# Side-chain edits in a minibinder against a YceI family protein

The target was a YceI family protein from Pseudomonadota.

Target sequence: MKKRLALLLFVLTPLVQAADYNVDIEGQHAFVQFKINHLGFSWLYGRFDTFDGSFSYDENAPEKAAIQMTVQTNSVNSNHAERDKHLRSDDFLNVAAHPTAKFVSTSFSPGADGHGTMTGDLTINGVTNKVELDVQFVGAGDDPWGGHRRGYEATTEISLSEYKIKRNLGPASDKLYLTVSVEGVKK

Starting binder sequence: SLSEQELQQMIIEALEQLIAYLQRVLAMGGDSPESQQYQEILRWMIERSEEILERMREAEGQEVSEDRHSIDLYIISEFQRTGEMLEQQFRNQ

Modelled complex:
């Protein structure tokens, strides 16, 4: 009896695999936002409207969490058409030569209360630099459509000059503050 | 409508007038921290305008995209407006 029960438990316990998630682009439950200081007076906000990505998470090995994101640089939107044309030019994003910006994680250090630190390679304007993201787990669970969802918010700051973007929007505008919100749908 | 050469010359002249104007406004500034902040903005606008002007002069007679001209005109308009606001601030001090 014990051998048959143990065999049944072994057969009924599937192999645990790292879960793979697609960022929910179809539902528009993801955002890539930035802000930059405008002449020392205020914050100028913008976003990228077109991107995709995927991530992995294994509850038994949370330090193996990884993400990749690809952003279409021509989708920049600062709520001002003439500024967005300027941002797409070779003064800034140079979208004709660099149609995408990319982030590929290299490590994740899980912390307390759903916090963590992610390191990865950010490529903008054809220049790659290592960046550190402050990552906050938001929530996870089964959705009403038969899928499983998992959400994060990540923040960092970058220096535009370190990406060889030598033009700027004023004296205090070299630092750009990124906020990324993703909700993934398990494959 | 304007030929490419006429449009380029118009933009060059607008930049030259803008730079001269911004330099006059910069000269109105005093020593207060607020005035120093305004002067930093003015110096930045002058430097950026000079860079655009240099590009325009090096490329004189060469065709550039319509988008490039509209971007340059947008920058000139924004810098003129900002310069006028900062001039008013200096006159009120």
């Amino acid at each position: 009896m014990k051998k048959r029960l143990a065999l049944l438990l072994f057969v009924l316990t599937p192999l645990v695999q790292a879960a793979d998630y697609n960022v929910d682009i179809e539902g528009q439950h993801a955002f890539v936002q930035f802000k930059i200081n405008h002449l020392g007076f205020s914050w100028l906000y913008g976003r990228f409207d077109t991107f995709d990505g995927s991530f992995s998470y294994d509850e038994n090995a949370p330090e193996k969490a990884a993400i990749q994101m690809t952003v279409q640089t021509n989708s920049v939107n600062s709520n001002h058409a003439e500024r967005d044309k300027h941002l797409r030019s070779d003064d800034f994003l140079n979208v004709a030569a660099h149609p995408t910006a990319k982030f590929v994680s290299t490590s994740f250090s899980p912390g307390a209360d759903g916090h963590g630190t992610m390191t990865g390679d950010l490529t903008i304007n054809g220049v790659t630099n290592k960046v550190e993201l402050d990552v906050q787990f938001v929530g996870a669970g089964d959705d009403p459509w038969g899928g499983h969802r998992r959400g994060y918010e990540a923040t960092t700051e970058i220096s535009l000059s370190e990406y060889k973007i030598k033009r700027n929007l004023g004296p205090a505008s070299d630092k750009l503050y990124l906020t990324v919100s993703v909700e993934g749908v398990k494959k | 409508s304007l030929s490419e050469q006429e449009l380029q010359q118009m933009i060059i002249e607008a930049l030259e007038q803008l730079i001269a104007y911004l330099q006059r406004v910069l000269a109105m500034g005093g020593d207060s921290p607020e005035s120093q902040q305004y002067q930093e903005i003015l110096r930045w606008m002058i430097e950026r305008s000079e860079e655009i002007l240099e590009r325009m002069r090096e490329a004189e007679g060469q065709e550039v995209s319509e988008d490039r001209h509209s971007i340059d005109l947008y920058i000139i308009s924004e810098f003129q407006r900002t310069g006028e606001m900062l001039e008013q601030q200096f006159r009120n001090q």

All structures and binding outcomes were predicted by computer, and none was measured.

1. The first candidate applied W44→Y, R48→D and I71→D to the starting binder, the initial working design. W44 had rested against the target's L39 and L169–P171 and hydrogen-bonded to N168. R48 had paired with target D91 while lying against the like-charged R167, and I71 had touched target K85 and H86. The predicted binding call was a large loss, and the edits were dropped. No reliable complex emerged, possibly because hydrophobic contacts on two helices were disturbed together.

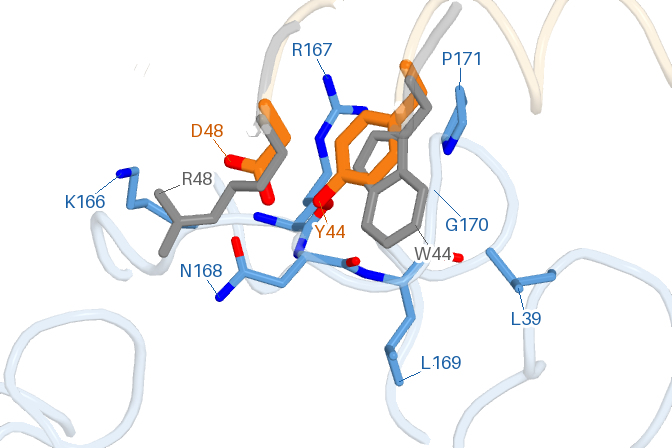
W44→Y and R48→D near target L39 and K166–P171, with old side chains in gray, new ones in orange and target residues in blue. The close-ups each come from a single predicted structure, whose polar contacts are dashed; the text follows the consensus of the predictions, so the two can differ.

2. R48→E and R68→K altered the arginine beside target D91 and R167 and another that bridged target D90 and D91. If tested, this candidate should fall behind the working design, which was retained. E48 formed a salt bridge with R167, but K68 reached only D90. Both links to D91 had gone, which may have outweighed the new pairing.

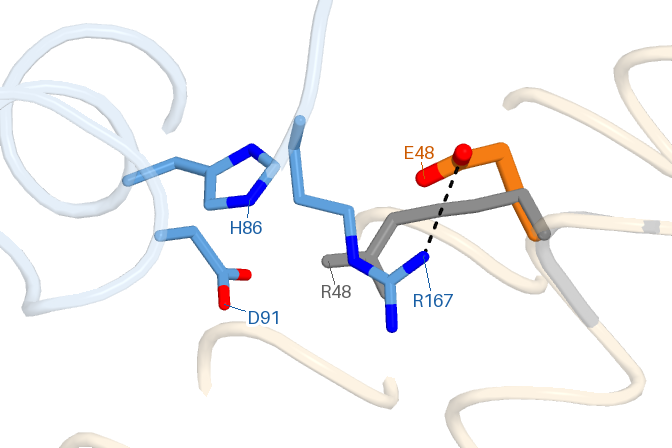
R48→E with target H86, D91 and R167.

3. This candidate combined S70→E, S77→R and Q89→N. Only S70 had made steady contact, a hydrogen bond to target K85. In complex with the target, the variant was predicted to enhance affinity, and it became the working design. E70 formed a salt bridge with K85 and R77 another with target E82, while N89 stayed free and binder M85 met target F41. Matching two opposite charges on the target's helix probably helped, although no edit was isolated.

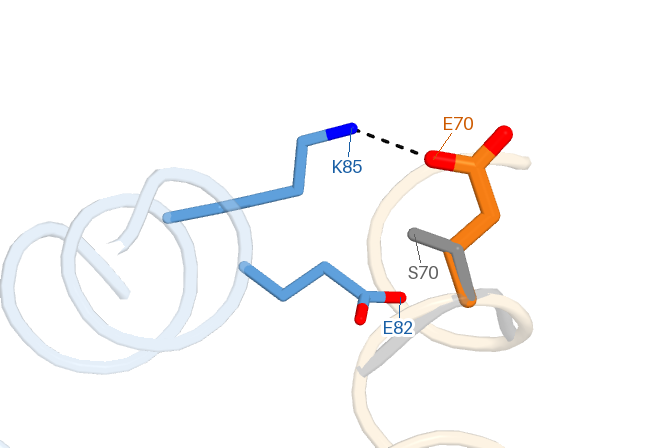
S70→E with target E82 and K85.

4. I71→T and R77→Q changed the isoleucine against target K85 and H86 and the arginine paired with target E82. The computed call was a large loss of binding, and neither edit was kept. T71 touched only H86, Q77 found no steady partner, and binder M85 left target F41. Reduced nonpolar contact and the missing salt bridge could both have contributed.

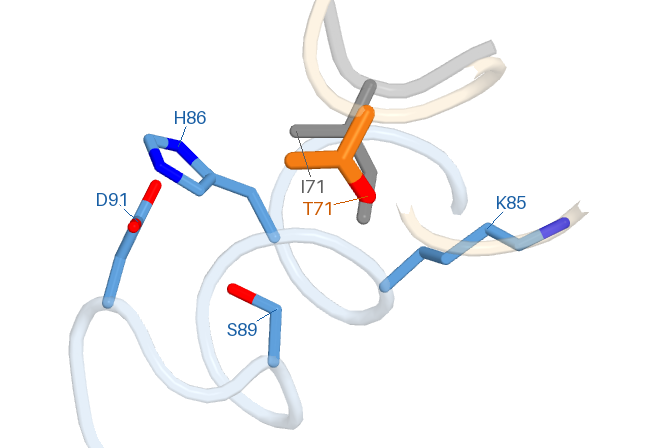
I71→T with target K85, H86, S89 and D91.

5. Y38→W and R77→Y replaced a tyrosine lying against target F41 and, again, the partner of target E82. The candidate was expected to finish far behind the working design and was set aside. Despite its larger ring, W38 only grazed F41, and Y77 made no lasting contact. Aromatic bulk apparently could not replace the positive charge facing E82, though the poorer fit at 38 may also have mattered.

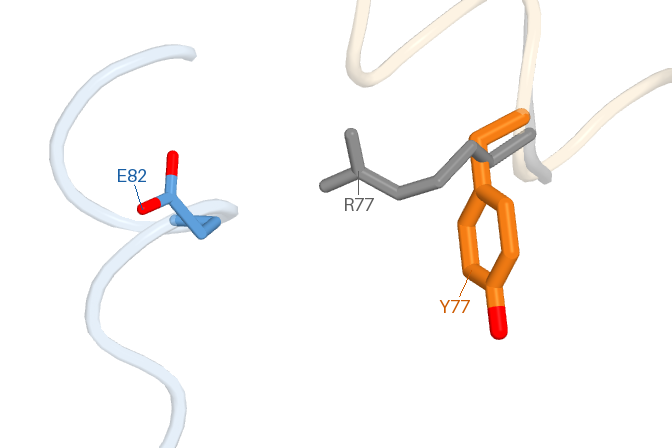
R77→Y with target E82.

6. R68→E and R77→K edited the arginines paired with target D90 and D91 and with target E82, respectively. The variant was modelled as affinity-reducing and was discarded. K77 preserved its salt bridge, whereas E68 lost both. An acid facing two aspartates was the likelier cause.

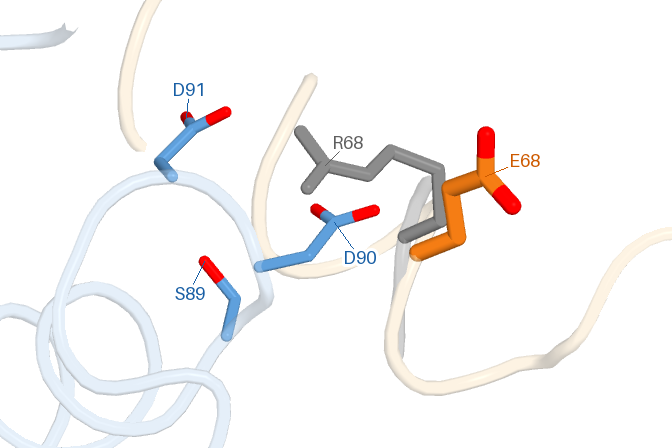
R68→E with target S89, D90 and D91.

7. Here R68→E was joined by I41→A and M85→L. R68 had bridged the target's two aspartates, I41 had touched target L39 and P171, and M85 had touched target F41. The predicted call was a large loss, leaving the working design unchanged. A41 merely brushed target L39 and L169, E68 and L85 had no steady partners, and binder W44 lost its hydrogen bond. Binder T82 reached L39, but thinner hydrophobic packing probably compounded the charge reversal.

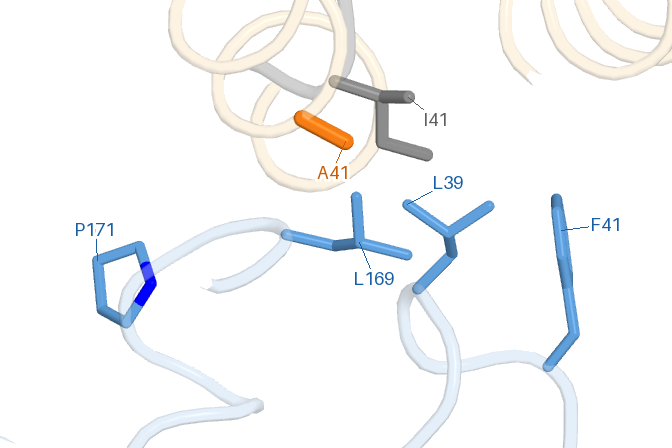
I41→A with target L39, F41, L169 and P171.

8. This candidate carried Y38→K, E51→D, D67→L and E70→T. Y38 had touched target F41, E51 had paired with target R167, and D67 and E70 had both paired with target K85. If tested, it should trail the working design by a wide margin, and it was dropped. No dependable binding pose was found. Removing both acids around K85 was one plausible cause among the four edits.

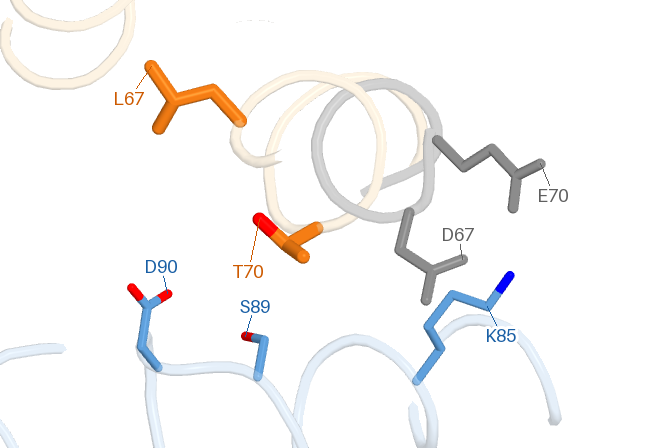
E70→T and D67→L, laid onto the earlier design's pose, with target K85, S89 and D90.

9. I41→V and I71→L altered the isoleucines against target L39 and P171 and against target K85 and H86. The variant was predicted to lower affinity and was not kept. V41 retained only L39. L71 kept both partners, but binder Y74 lost target R83. Although binder Q37 and W44 gained contacts, the result suggested that side-chain shape mattered as well as hydrophobicity.

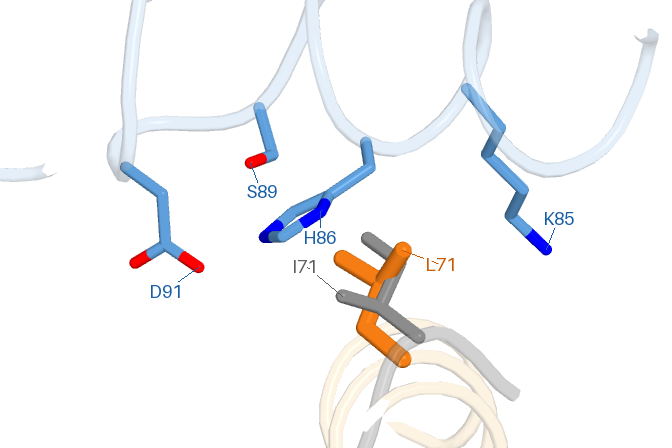
I71→L with target K85, H86, S89 and D91.

10. Q37→H, R48→E, E51→Y and Q88→N were made together. Q37 had hydrogen-bonded to the backbone of target L39, R48 had lain between target D91 and R167, E51 had paired with R167, and Q88 had no steady contact. The computed binding call was a gain, giving a new working design. H37 kept the backbone bond and reached target F41, which binder M85 left. E48 paired with R167, Y51 lay against it, and binder R55 bridged to D91. Unlike in candidate 2, D91 thus kept basic partners as the repulsion with R167 was removed, which may explain the difference.

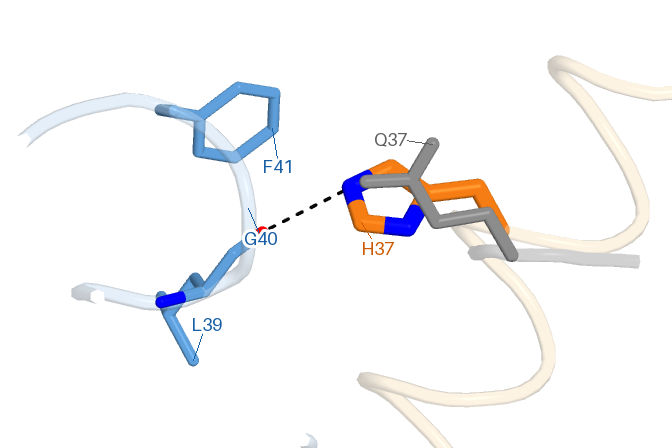
Q37→H with target L39, G40 and F41.

11. The edits were R55→P, Y74→V and I75→L. R55 had bridged target D90 and D91, Y74 had covered target H80, E82 and R83, and I75 had touched target H86. The candidate was expected to fall well short of the working design and was discarded. L75 kept its contact, but V74 reached only E82 and P55 had no steady partner. Proline may also have distorted the helix, and binder R68 and E78 now sat near like charges on the target.

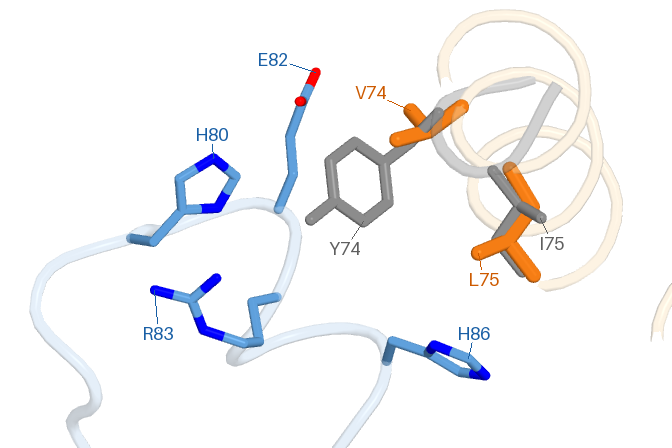
Y74→V and I75→L with target H80, E82, R83 and H86.

12. R68→V and I71→V placed valines where the binder had paired with target D90 and D91 and touched target K85 and H86. The variant was predicted to reduce affinity sharply and was set aside. V71 still met both neighbours, while V68 made no steady contact. The lost salt bridges were the most evident cost, perhaps aggravated by a looser fit at 71.

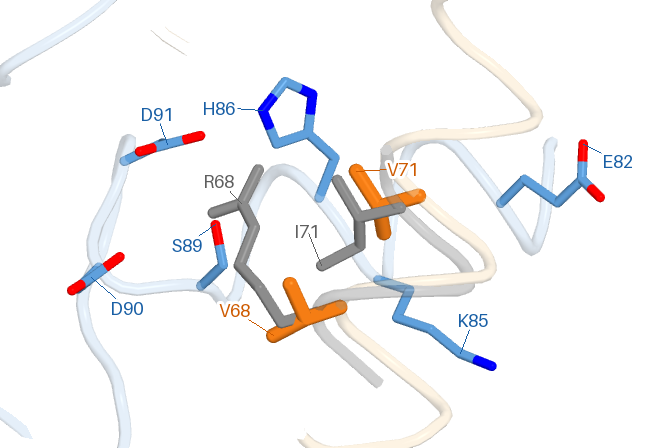
I71→V and R68→V with target E82, K85, H86 and S89–D91.

13. Y51→E and E70→S restored two starting residues, replacing a ring against target R167 and an acid paired with target K85. The predicted call was a loss of binding, so both reversions were dropped. E51 touched R167 without forming a salt bridge, and S70 offered K85 only a hydrogen bond. Either the smaller surface at 51 or the missing charge at 70 could have been responsible.

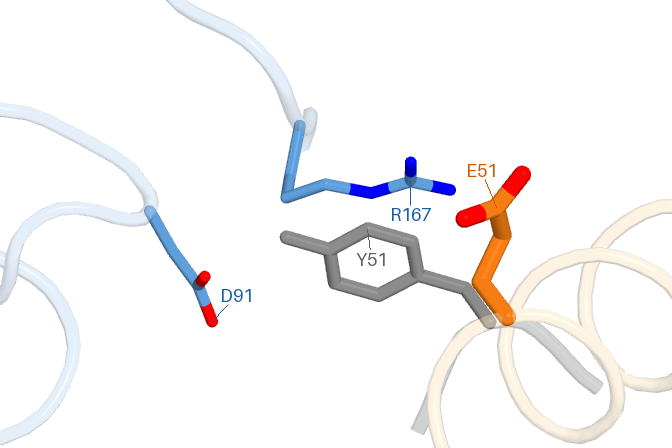
Y51→E with target D91 and R167.

14. E4→N and I52→V changed two binder residues with no steady target contact. If tested, this candidate should come out ahead of the working design, which it replaced. Neither new residue engaged the target, although the neighbour of V52, binder Y51, now lay against target D91. A small shift in packing was possible, but the contacts did not clearly explain the gain.

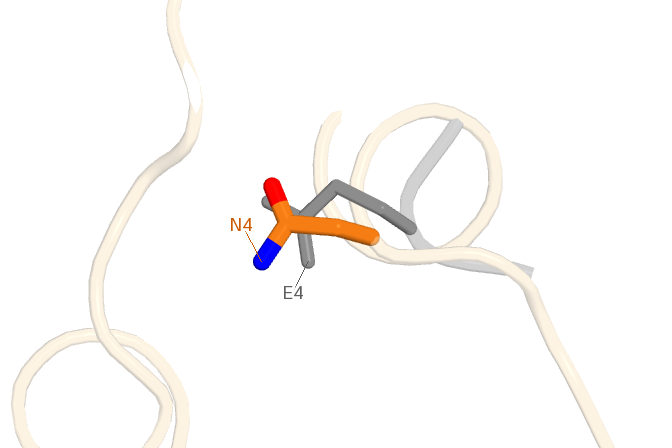
E4→N, with no target residue close enough to be drawn.

15. H37→Q, E48→R, Y51→E and N89→Q reinstated four starting residues. H37 had contacted target L39–F41, E48 had paired with target R167, Y51 had touched R167 and hydrogen-bonded to target D91, and N89 had been free. The variant was modelled as strongly affinity-reducing and was not kept. Q37 and R48 made only glancing contacts, E51 and Q89 made no steady ones, and binder R55 lost target D90. This supported the combined value of the edits at 37, 48 and 51 without separating them.

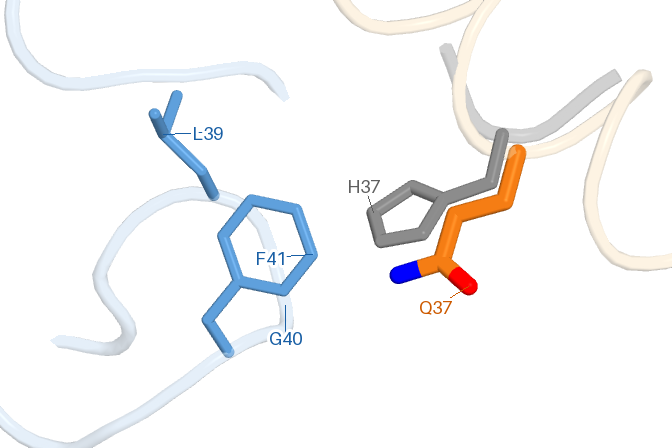
H37→Q with target L39, G40 and F41.

16. E40→S and R68→L replaced a glutamate resting on target P171 and the arginine bridging target D90 and D91. The computed binding call was a loss, and the working design stood. S40 scarcely reached P171, L68 had no steady partner, and binder Y51 and R55 each lost a contact with the aspartates. Once more, this acidic loop appeared to favor arginine at 68.

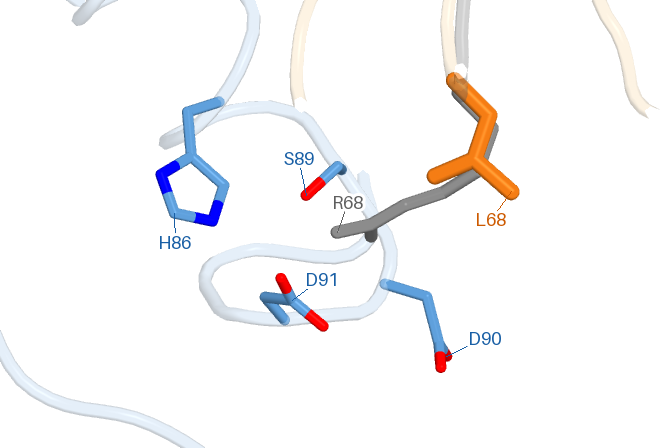
R68→L with target H86, S89, D90 and D91.

17. This candidate combined E48→Y, R55→K and Y74→K. E48 had paired with target R167, R55 with target D90 and D91, and Y74 had spanned target H80, E82 and R83. It was expected to land far behind the working design and was dropped. K55 kept both salt bridges, and Y48 touched R167 and hydrogen-bonded to target H86 and D91, but K74 reached only E82. The new bonds apparently could not offset losing the charge at 48 and the ring at 74.

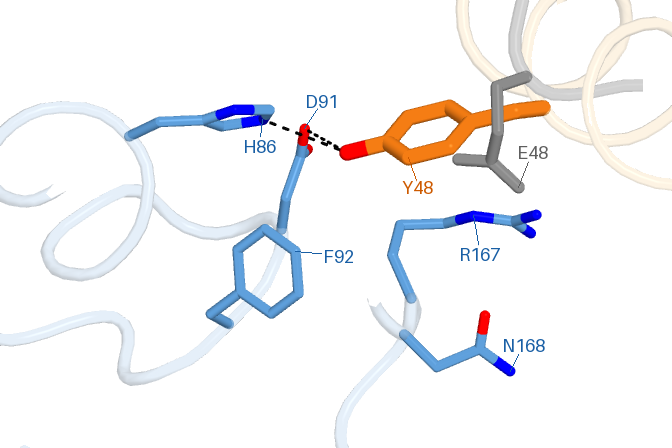
E48→Y with target H86, D91, F92, R167 and N168.

18. W44→N, I71→E and Y74→D replaced the tryptophan against target L39 and N168–P171, the isoleucine against target K85 and H86, and the tyrosine across target H80, E82 and R83. The variant was predicted to weaken binding greatly and was discarded. As in candidate 1, no reliable complex formed, probably because polar side chains could not supply the lost packing surface.

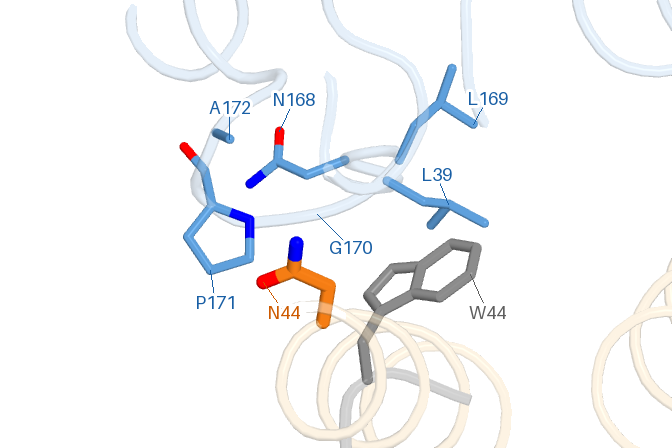
W44→N with target L39 and N168–A172.

The best design overall was candidate 14, which was predicted to bind far better than the start and had a confidently modelled interface. It carried E4→N, Q37→H, R48→E, E51→Y, I52→V, S70→E, S77→R, Q88→N and Q89→N.

Final binder sequence: SLSNQELQQMIIEALEQLIAYLQRVLAMGGDSPESQHYQEILRWMIEESEYVLERMREAEGQEVSEDRHEIDLYIIREFQRTGEMLENNFRNQ

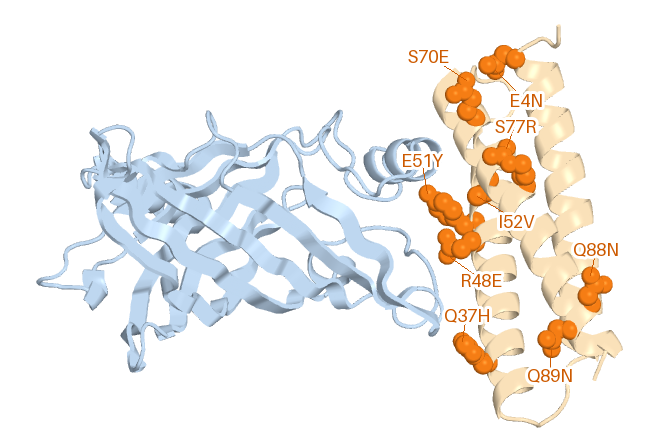
The whole final complex, with the target in pale blue, the binder in pale orange and side chains that differ from the start as orange spheres.

Because edits came in groups, the preferences at single positions remained inferences. The predictions favored well-fitted hydrophobic and aromatic side chains on two binder helices. On the second helix, W44 and I41 covered the target loops around L39 and N168–P171, flanked by E40 against P171 and H37 against L39–F41. On the third, I71, Y74 and I75 covered the target surface formed by H80, E82, R83, K85 and H86.

Around this core, the predictions favored complementary charges: binder R55 and R68 facing target D90 and D91, binder D67 and E70 facing target K85, and a base at 77 facing target E82. Target R167 was best served by an acid at binder position 48 with a tyrosine at 51. The changes to avoid, on these predictions, were smaller or more polar replacements at 41, 44, 71 and 74, the loss of these salt bridges, and any substitution of R68, since every candidate that changed it fell behind, even with lysine.